Student: The target is a DUF1320 domain-containing protein from Deinococcus cellulosilyticus, with this sequence: MYLSITDLTTKMQKTVLLSKVDDEGTKVLDLTPSTEEDPNPQYDRVMQALEAACELADSHIGMRYPVPLDPCPKVVRDRCLDIAIYELWSRKGISPESADEIVERKYTAAVKWLEQVGEGKAVLPIPNPPAETPTTPSGSPIAVRTAERRGW

The starting design is a 91-residue minibinder: GDEEVREEVERLLRKGDLPRAQVIIMQAIRRGRSAELVEYITRQLIRRIVRAGLFRFLAYVVRKLKEVARKRREIREIMERFEREVEEILQ

Here is the predicted structure of the unmutated complex.
Amino acid sequence: MYLSITDLTTKMQKTVLLSKVDDEGTKVLDLTPSTEEDPNPQYDRVMQALEAACELADSHIGMRYPVPLDPCPKVVRDRCLDIAIYELWSRKGISPESADEIVERKYTAAVKWLEQVGEGKAVLPIPNPPAETPTTPSGSPIAVRTAERRGW
Amino acid sequence: GDEEVREEVERLLRKGDLPRAQVIIMQAIRRGRSAELVEYITRQLIRRIVRAGLFRFLAYVVRKLKEVARKRREIREIMERFEREVEEILQ
């Protein structure tokens, strides 16, 4: 996980966050960690969005880099945050005629950048990066032929 | 429901959006979708990854899906079968 709730609450006004996760209508934002004994649906919705964003990032990055990233570069964390905010926003629908347009543009740019990382067109700013240009996908002619024989 | 998840994954796979398809499958496992659905959509994802020759990504996907399925025995067994099939391909 590359994101914390603090990362989110630093960027997203609490009244806005409440509006995206208060399905129960409590009108009080409560992000106390959920447990089996004391479930917290608002916390769970926030964590689901943060996790989904980080998993999408890892699914792209993992095409070229070992994941999870440790340490996680700031640019990756920031793009995950853009995606997580979009996930929370989209729970209530997105209108192209509102401030939602900025959230959607940040999401689109984040996903496009992640695609470029997975394709080898962008290089992550990490300590000790891969020493060479991106290699071909890790597949041998034998593995492709074996997959065909097994019906893949 | 299960039908909507299946249709969304199939749509993403036709577009070649394999990372998003994987995320949807992970969410389906966490949300308690049927083992039959999960097995089907996972098989479709693996088939597309294999046909694209993305074997590093294949290894990552199988590992991640096993982690997500840890608490659901039937799903965990499905992922273990996929892992064995994938290992045969990678040898």

How does it sit on the target?

Tutor: All the structures and binding outcomes here are computed predictions, not measurements. The binder's second helix, from Pro19 to Arg30, lies along target Glu55, Leu56, Ser59 and His60. Its fourth helix brings Phe57 and Tyr60 against the neighbouring surface around target Ser59, Met63 and Val67. Its third and fifth helices gather around the target's last residue, Trp152.

Student: Consider serine in place of binder Pro19, which rests on target Ser59 and His60. Does it raise, lower or preserve binding?

Tutor: It lowers predicted binding, and the mutant has no reliable placement on the target. Proline's rigid, nonpolar ring may supply a fit that the more flexible, polar serine cannot.

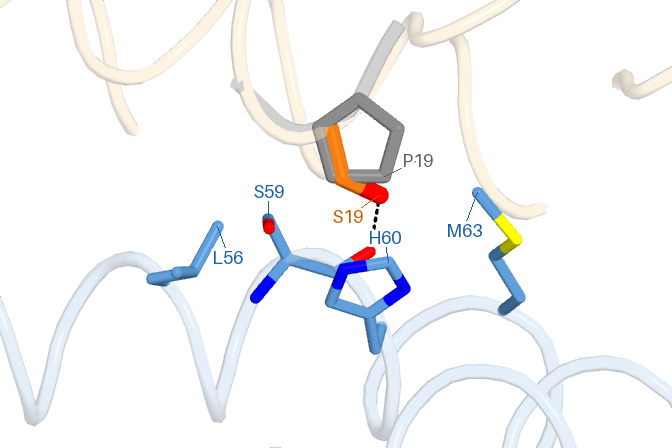
Serine in place of Pro19 near target Leu56, Ser59, His60 and Met63, with the old side chain gray, the new one orange and target residues blue. Dashes in these pictures mark polar contacts in a single prediction; the discussion ignores those that don't recur across predictions.

Student: Binder Phe57 lies against target Ser59 and Met63. Is tryptophan in its place likely to strengthen binding?

Tutor: Yes, that is the prediction, and this becomes the best design so far. Trp57 keeps the Met63 contact and donates a hydrogen bond to the backbone of Ser59, which phenylalanine's ring cannot do. That probably outweighs the contacts lost between binder Leu54 and target Met63, and between binder Tyr60 and target Ser59.

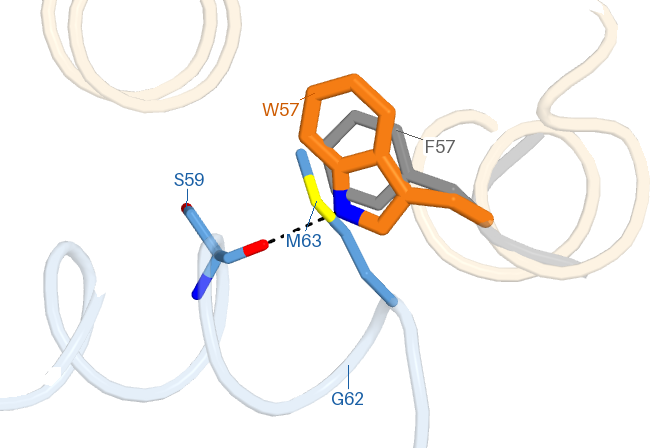
Tryptophan in place of Phe57, beside target Ser59, Gly62 and Met63.

Student: Should I prioritize asparagine in place of that Trp57, with its contacts to target Ser59 and Met63?

Tutor: No, predicted binding falls, so tryptophan stays. Asparagine still touches Met63 but loses the backbone hydrogen bond, and a new salt bridge from binder Glu85 to target Arg150 does not compensate. The site seems to reward a large ring that can also position a donor.

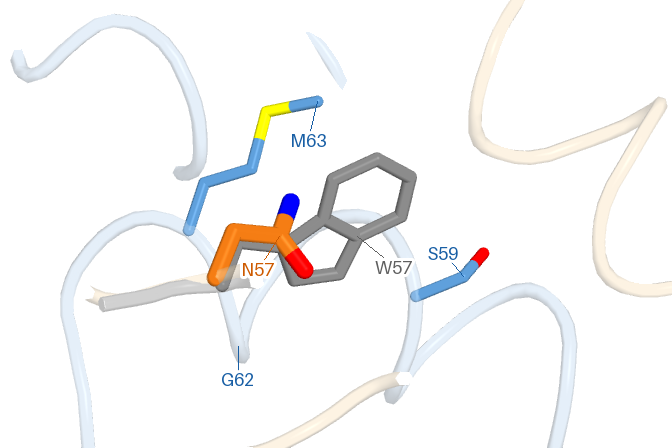
Asparagine in place of Trp57, beside target Ser59, Gly62 and Met63.

Student: In the third helix, binder Arg43 leans on target Trp152. Would asparagine in its place be preferred over the best design so far?

Tutor: No, the arginine version is predicted to bind better. Asparagine only grazes Trp152, probably because it is too short to cover the ring. Binder Phe55 also loses target Gly139 and Val144, while binder Ile89 trades target Ala143 for Thr146.

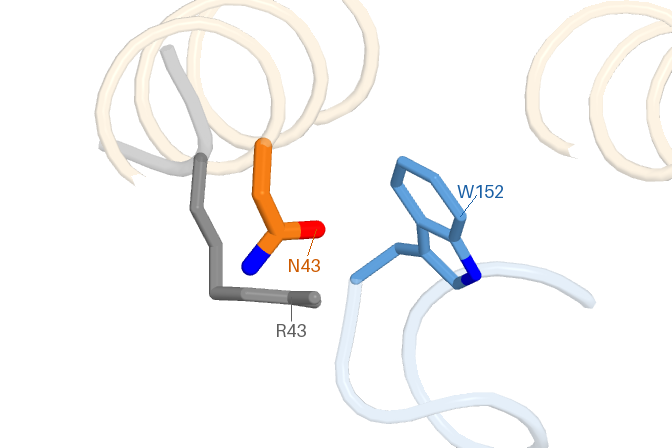
Asparagine in place of Arg43, with target Trp152.

Student: Consider alanine in place of binder Arg20, which lies on target Leu56 and hydrogen-bonds to target Tyr107. What happens to binding?

Tutor: It is predicted to drop, and no dependable bound arrangement emerges. A methyl group is presumably too small to reach the surface that a long side chain covers here.

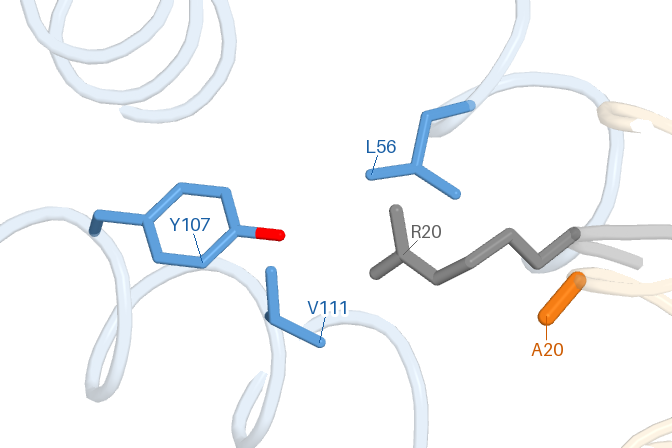
Alanine in place of Arg20, near target Leu56, Tyr107 and Val111.

Student: Binder Arg63, in the fourth helix, has no lasting target contact in the best design so far. Is lysine in its place likely to strengthen binding?

Tutor: No, it is predicted to be about neutral, so arginine stays. Lysine finds no regular partner either, which fits a swap that keeps the charge at a loosely engaged position.

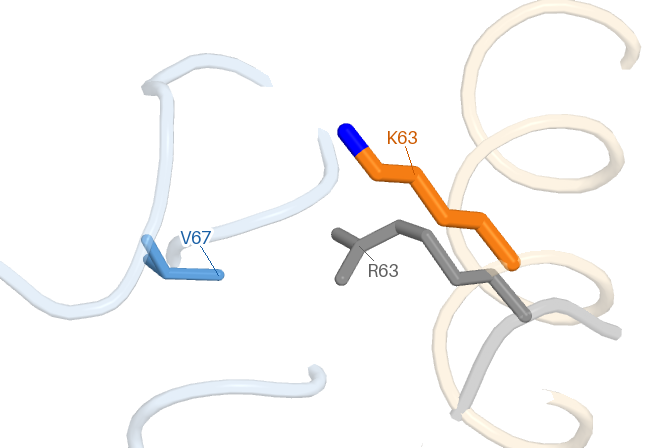
Lysine in place of Arg63, with target Val67.

Student: Should I prioritize arginine in place of binder Gln22 together with methionine in place of Arg43? Gln22 hydrogen-bonds to target Ser59, and Arg43 rests on target Trp152.

Tutor: No, predicted binding falls, and the mutant's position on the target is uncertain. Arginine may be too long for the Ser59 bond, or methionine may suit the tryptophan ring less well, but neither substitution can be blamed separately.

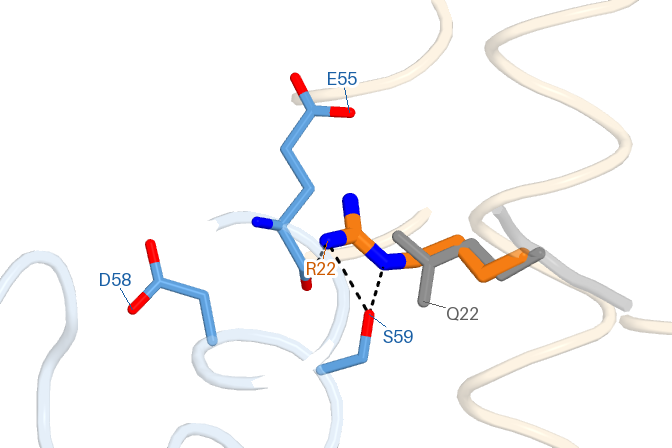
Arginine in place of Gln22, near target Glu55, Asp58 and Ser59.

Student: Would a mutant with tyrosine in place of both Phe82 and Gln91 be preferred? Binder Phe82, in the fifth helix, touches target Trp152, while Gln91 at the chain's end has no steady partner.

Tutor: No, predicted binding is about the same, and neither substitution is kept. Tyr82 still meets Trp152 and Tyr91 stays unengaged, though binder Ile89 loses its Trp152 contact. One aromatic ring seems to serve much like the other.

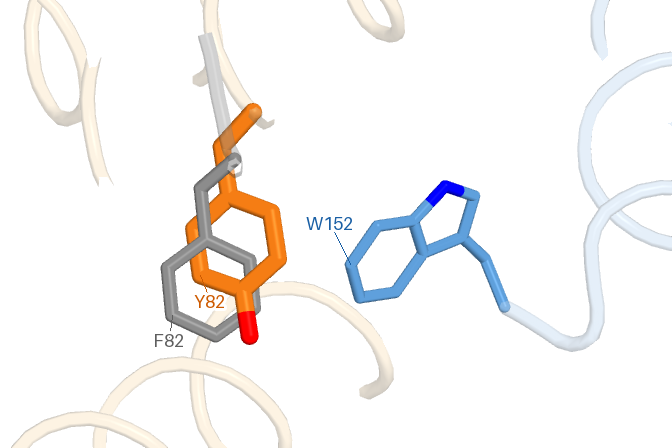
Tyrosine in place of Phe82, with target Trp152.

Student: Consider threonine in place of binder Arg56, a fourth-helix residue close to the like charge of target Arg64. Does binding rise, fall or hold?

Tutor: It falls in the prediction, with no trustworthy pose to inspect. Removing a repulsion sounds helpful, so the arginine presumably contributes something that outweighs it.

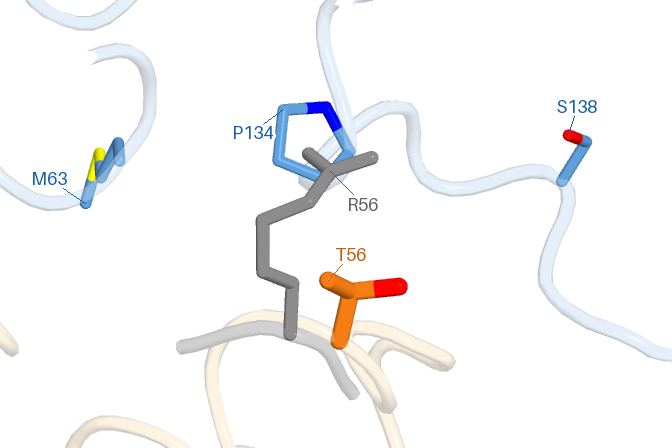
Threonine in place of Arg56, near target Met63, Pro134 and Ser138.

Student: Is alanine in place of that same Arg56, near target Arg64, likely to strengthen binding?

Tutor: No, it is predicted to weaken it. Ala56 makes no persistent target contact. Alanine suits helices well, so threonine's poor fit to a helix is unlikely to be the whole explanation, and arginine's reach may matter.

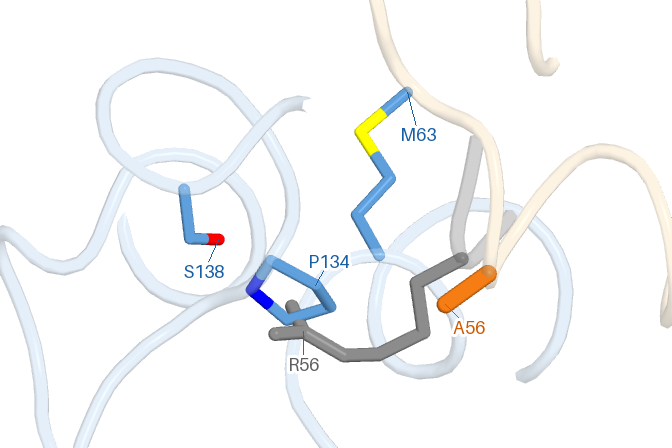
Alanine in place of Arg56, near target Met63, Pro134 and Ser138.

Student: Should I prioritize histidine in place of binder Gln22, the hydrogen-bond partner of target Ser59?

Tutor: Yes, predicted binding rises, and His22 joins Trp57 in the best design so far. Histidine keeps the Ser59 bond. Its stiffer side chain might hold that bond more readily, though the contacts alone do not explain the gain.

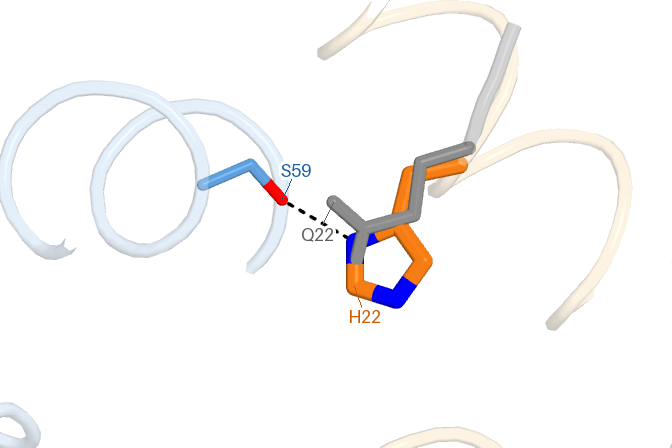
Histidine in place of Gln22, with target Ser59.

Student: Binder Met26 lies against target Glu55. Would leucine in its place be preferred?

Tutor: Yes, it is predicted to bind better and is carried forward. Leu26 touches the same glutamate, so no new contact accounts for this. Leucine favors helices and is less flexible than methionine, which may make the packing less costly.

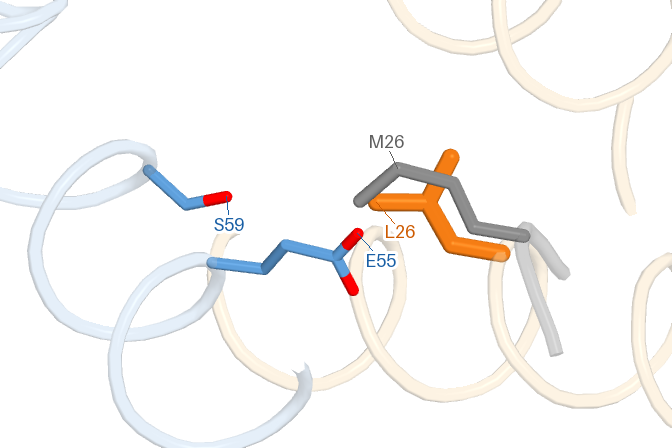
Leucine in place of Met26, beside target Glu55 and Ser59.

Student: Consider threonine in place of binder Arg56, which now only brushes target Pro134 and Ser138, plus glutamine in place of binder Phe82, which lies on target Trp152. How does binding respond?

Tutor: It is predicted to decline. Both new residues keep roughly the old contacts. Binder Arg51 and Val86 gain contact with Trp152, and binder Arg63 bonds to the backbone of target Val67, but binder Glu88 loses its salt bridge to target Arg150. Threonine alone is unfavorable in the earlier mutant, so it may contribute here; glutamine's share is unknown.

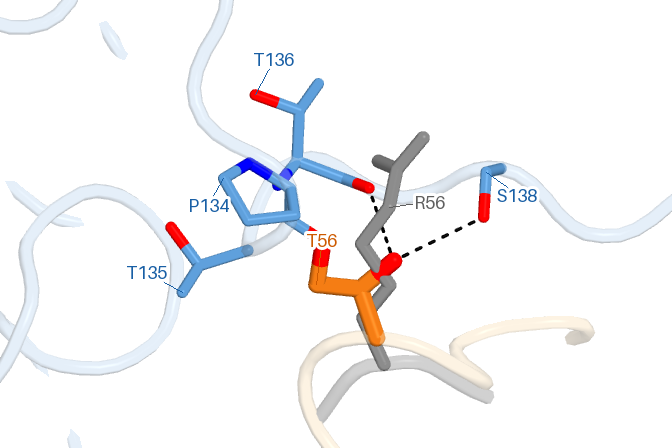
Threonine in place of Arg56, near target Pro134, Thr135, Thr136 and Ser138.

Student: Is leucine in place of binder Arg56, with its light touch on target Pro134 and Ser138, likely to strengthen binding?

Tutor: No, weaker binding is predicted. Leu56 just skims target Met63, and binder Arg63 again bonds to the backbone of target Val67. Nonpolar bulk apparently cannot replace the long, polar arginine, although these sparse contacts leave the reason unclear.

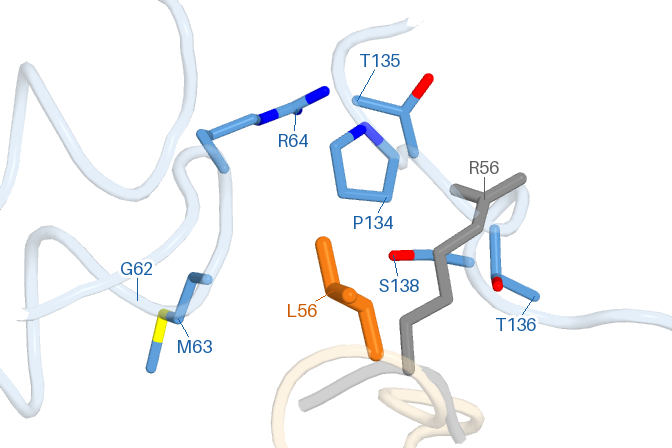
Leucine in place of Arg56, with target Gly62 to Arg64, Pro134 to Thr136, and Ser138.

Student: Should I prioritize methionine in place of binder Arg20 together with lysine in place of Arg30? Arg20 contacts target Leu56 and Tyr107, and Arg30 forms salt bridges with target Glu51 and Glu55.

Tutor: Yes, predicted binding rises, and both enter the best design so far. Met20 covers Leu56 without the Tyr107 hydrogen bond, and Lys30 keeps both salt bridges. Taken with the alanine mutant, this suggests that length and packing matter more than that bond at position 20, but the gain belongs to the pair.

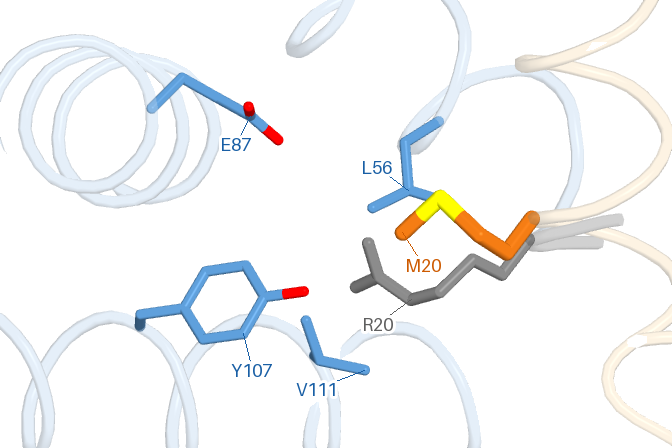
Methionine in place of Arg20, near target Leu56, Glu87, Tyr107 and Val111.

Student: Would tyrosine in place of that Lys30, which pairs with target Glu51 and Glu55, be preferred?

Tutor: No, the lysine version is predicted to bind far better. Tyr30 touches and hydrogen-bonds to Glu55, but the salt bridges vanish. Binder Val23 also loses Glu55, and binder Asp17 comes near the like charge of target Glu115. A neutral ring is probably a poor replacement for a positive charge on this acidic patch.

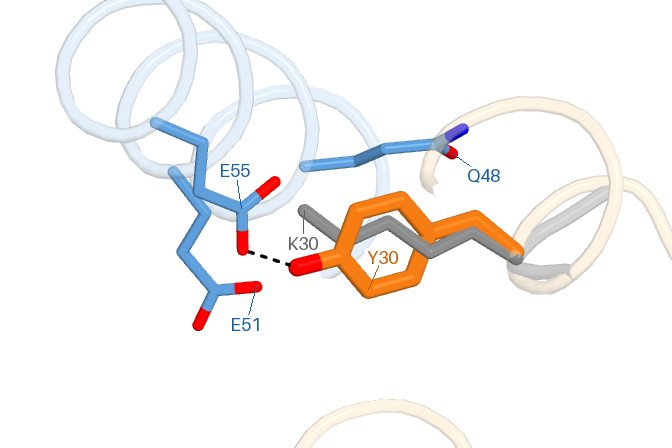
Tyrosine in place of Lys30, with the old binder laid onto the new pose, near target Gln48, Glu51 and Glu55.

Student: Which design comes out best overall?

Tutor: The one carrying Met20, His22, Leu26, Lys30 and Trp57. It is predicted to bind far better than the starting design, with a confidently modelled interface. Its sequence is: GDEEVREEVERLLRKGDLPMAHVIILQAIKRGRSAELVEYITRQLIRRIVRAGLFRWLAYVVRKLKEVARKRREIREIMERFEREVEEILQ

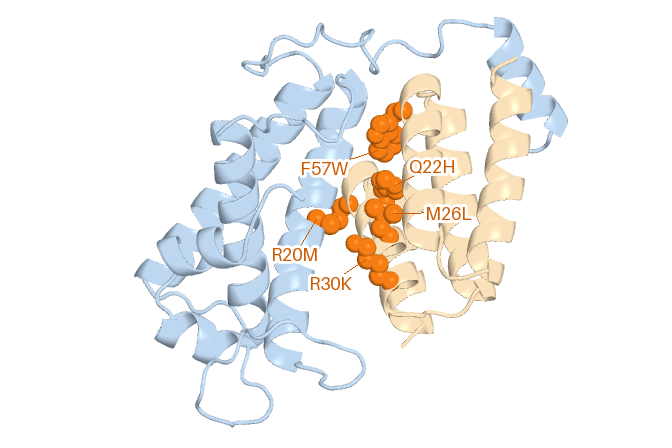
The whole final complex, with the target pale blue, the binder pale orange and side chains that differ from the start as orange spheres.

Student: So what does this target want from a binder?

Tutor: Along the binder's second helix, the predictions favor proline at 19, a long side chain at 20 over target Leu56, histidine at 22 bonding to target Ser59, and leucine at 26 against target Glu55. They also favor a positive charge at 30 for target Glu51 and Glu55.

In the fourth helix, they favor tryptophan at 57, which combines packing with a backbone hydrogen bond. They also favor arginine at 56, which in the final model bonds to the backbone of target Gly62 and Met63 and lies against target Arg64. Around target Trp152, they favor long or nonpolar side chains, including binder Arg43, Ile46, Arg47, Val50, Ile89 and an aromatic ring at 82, with binder Glu88 pairing with target Arg150 nearby.

The predictions argue against serine at 19, short side chains at 20, 43 or 57, a neutral ring at 30, and removing binder Arg56 merely because it sits near another positive charge.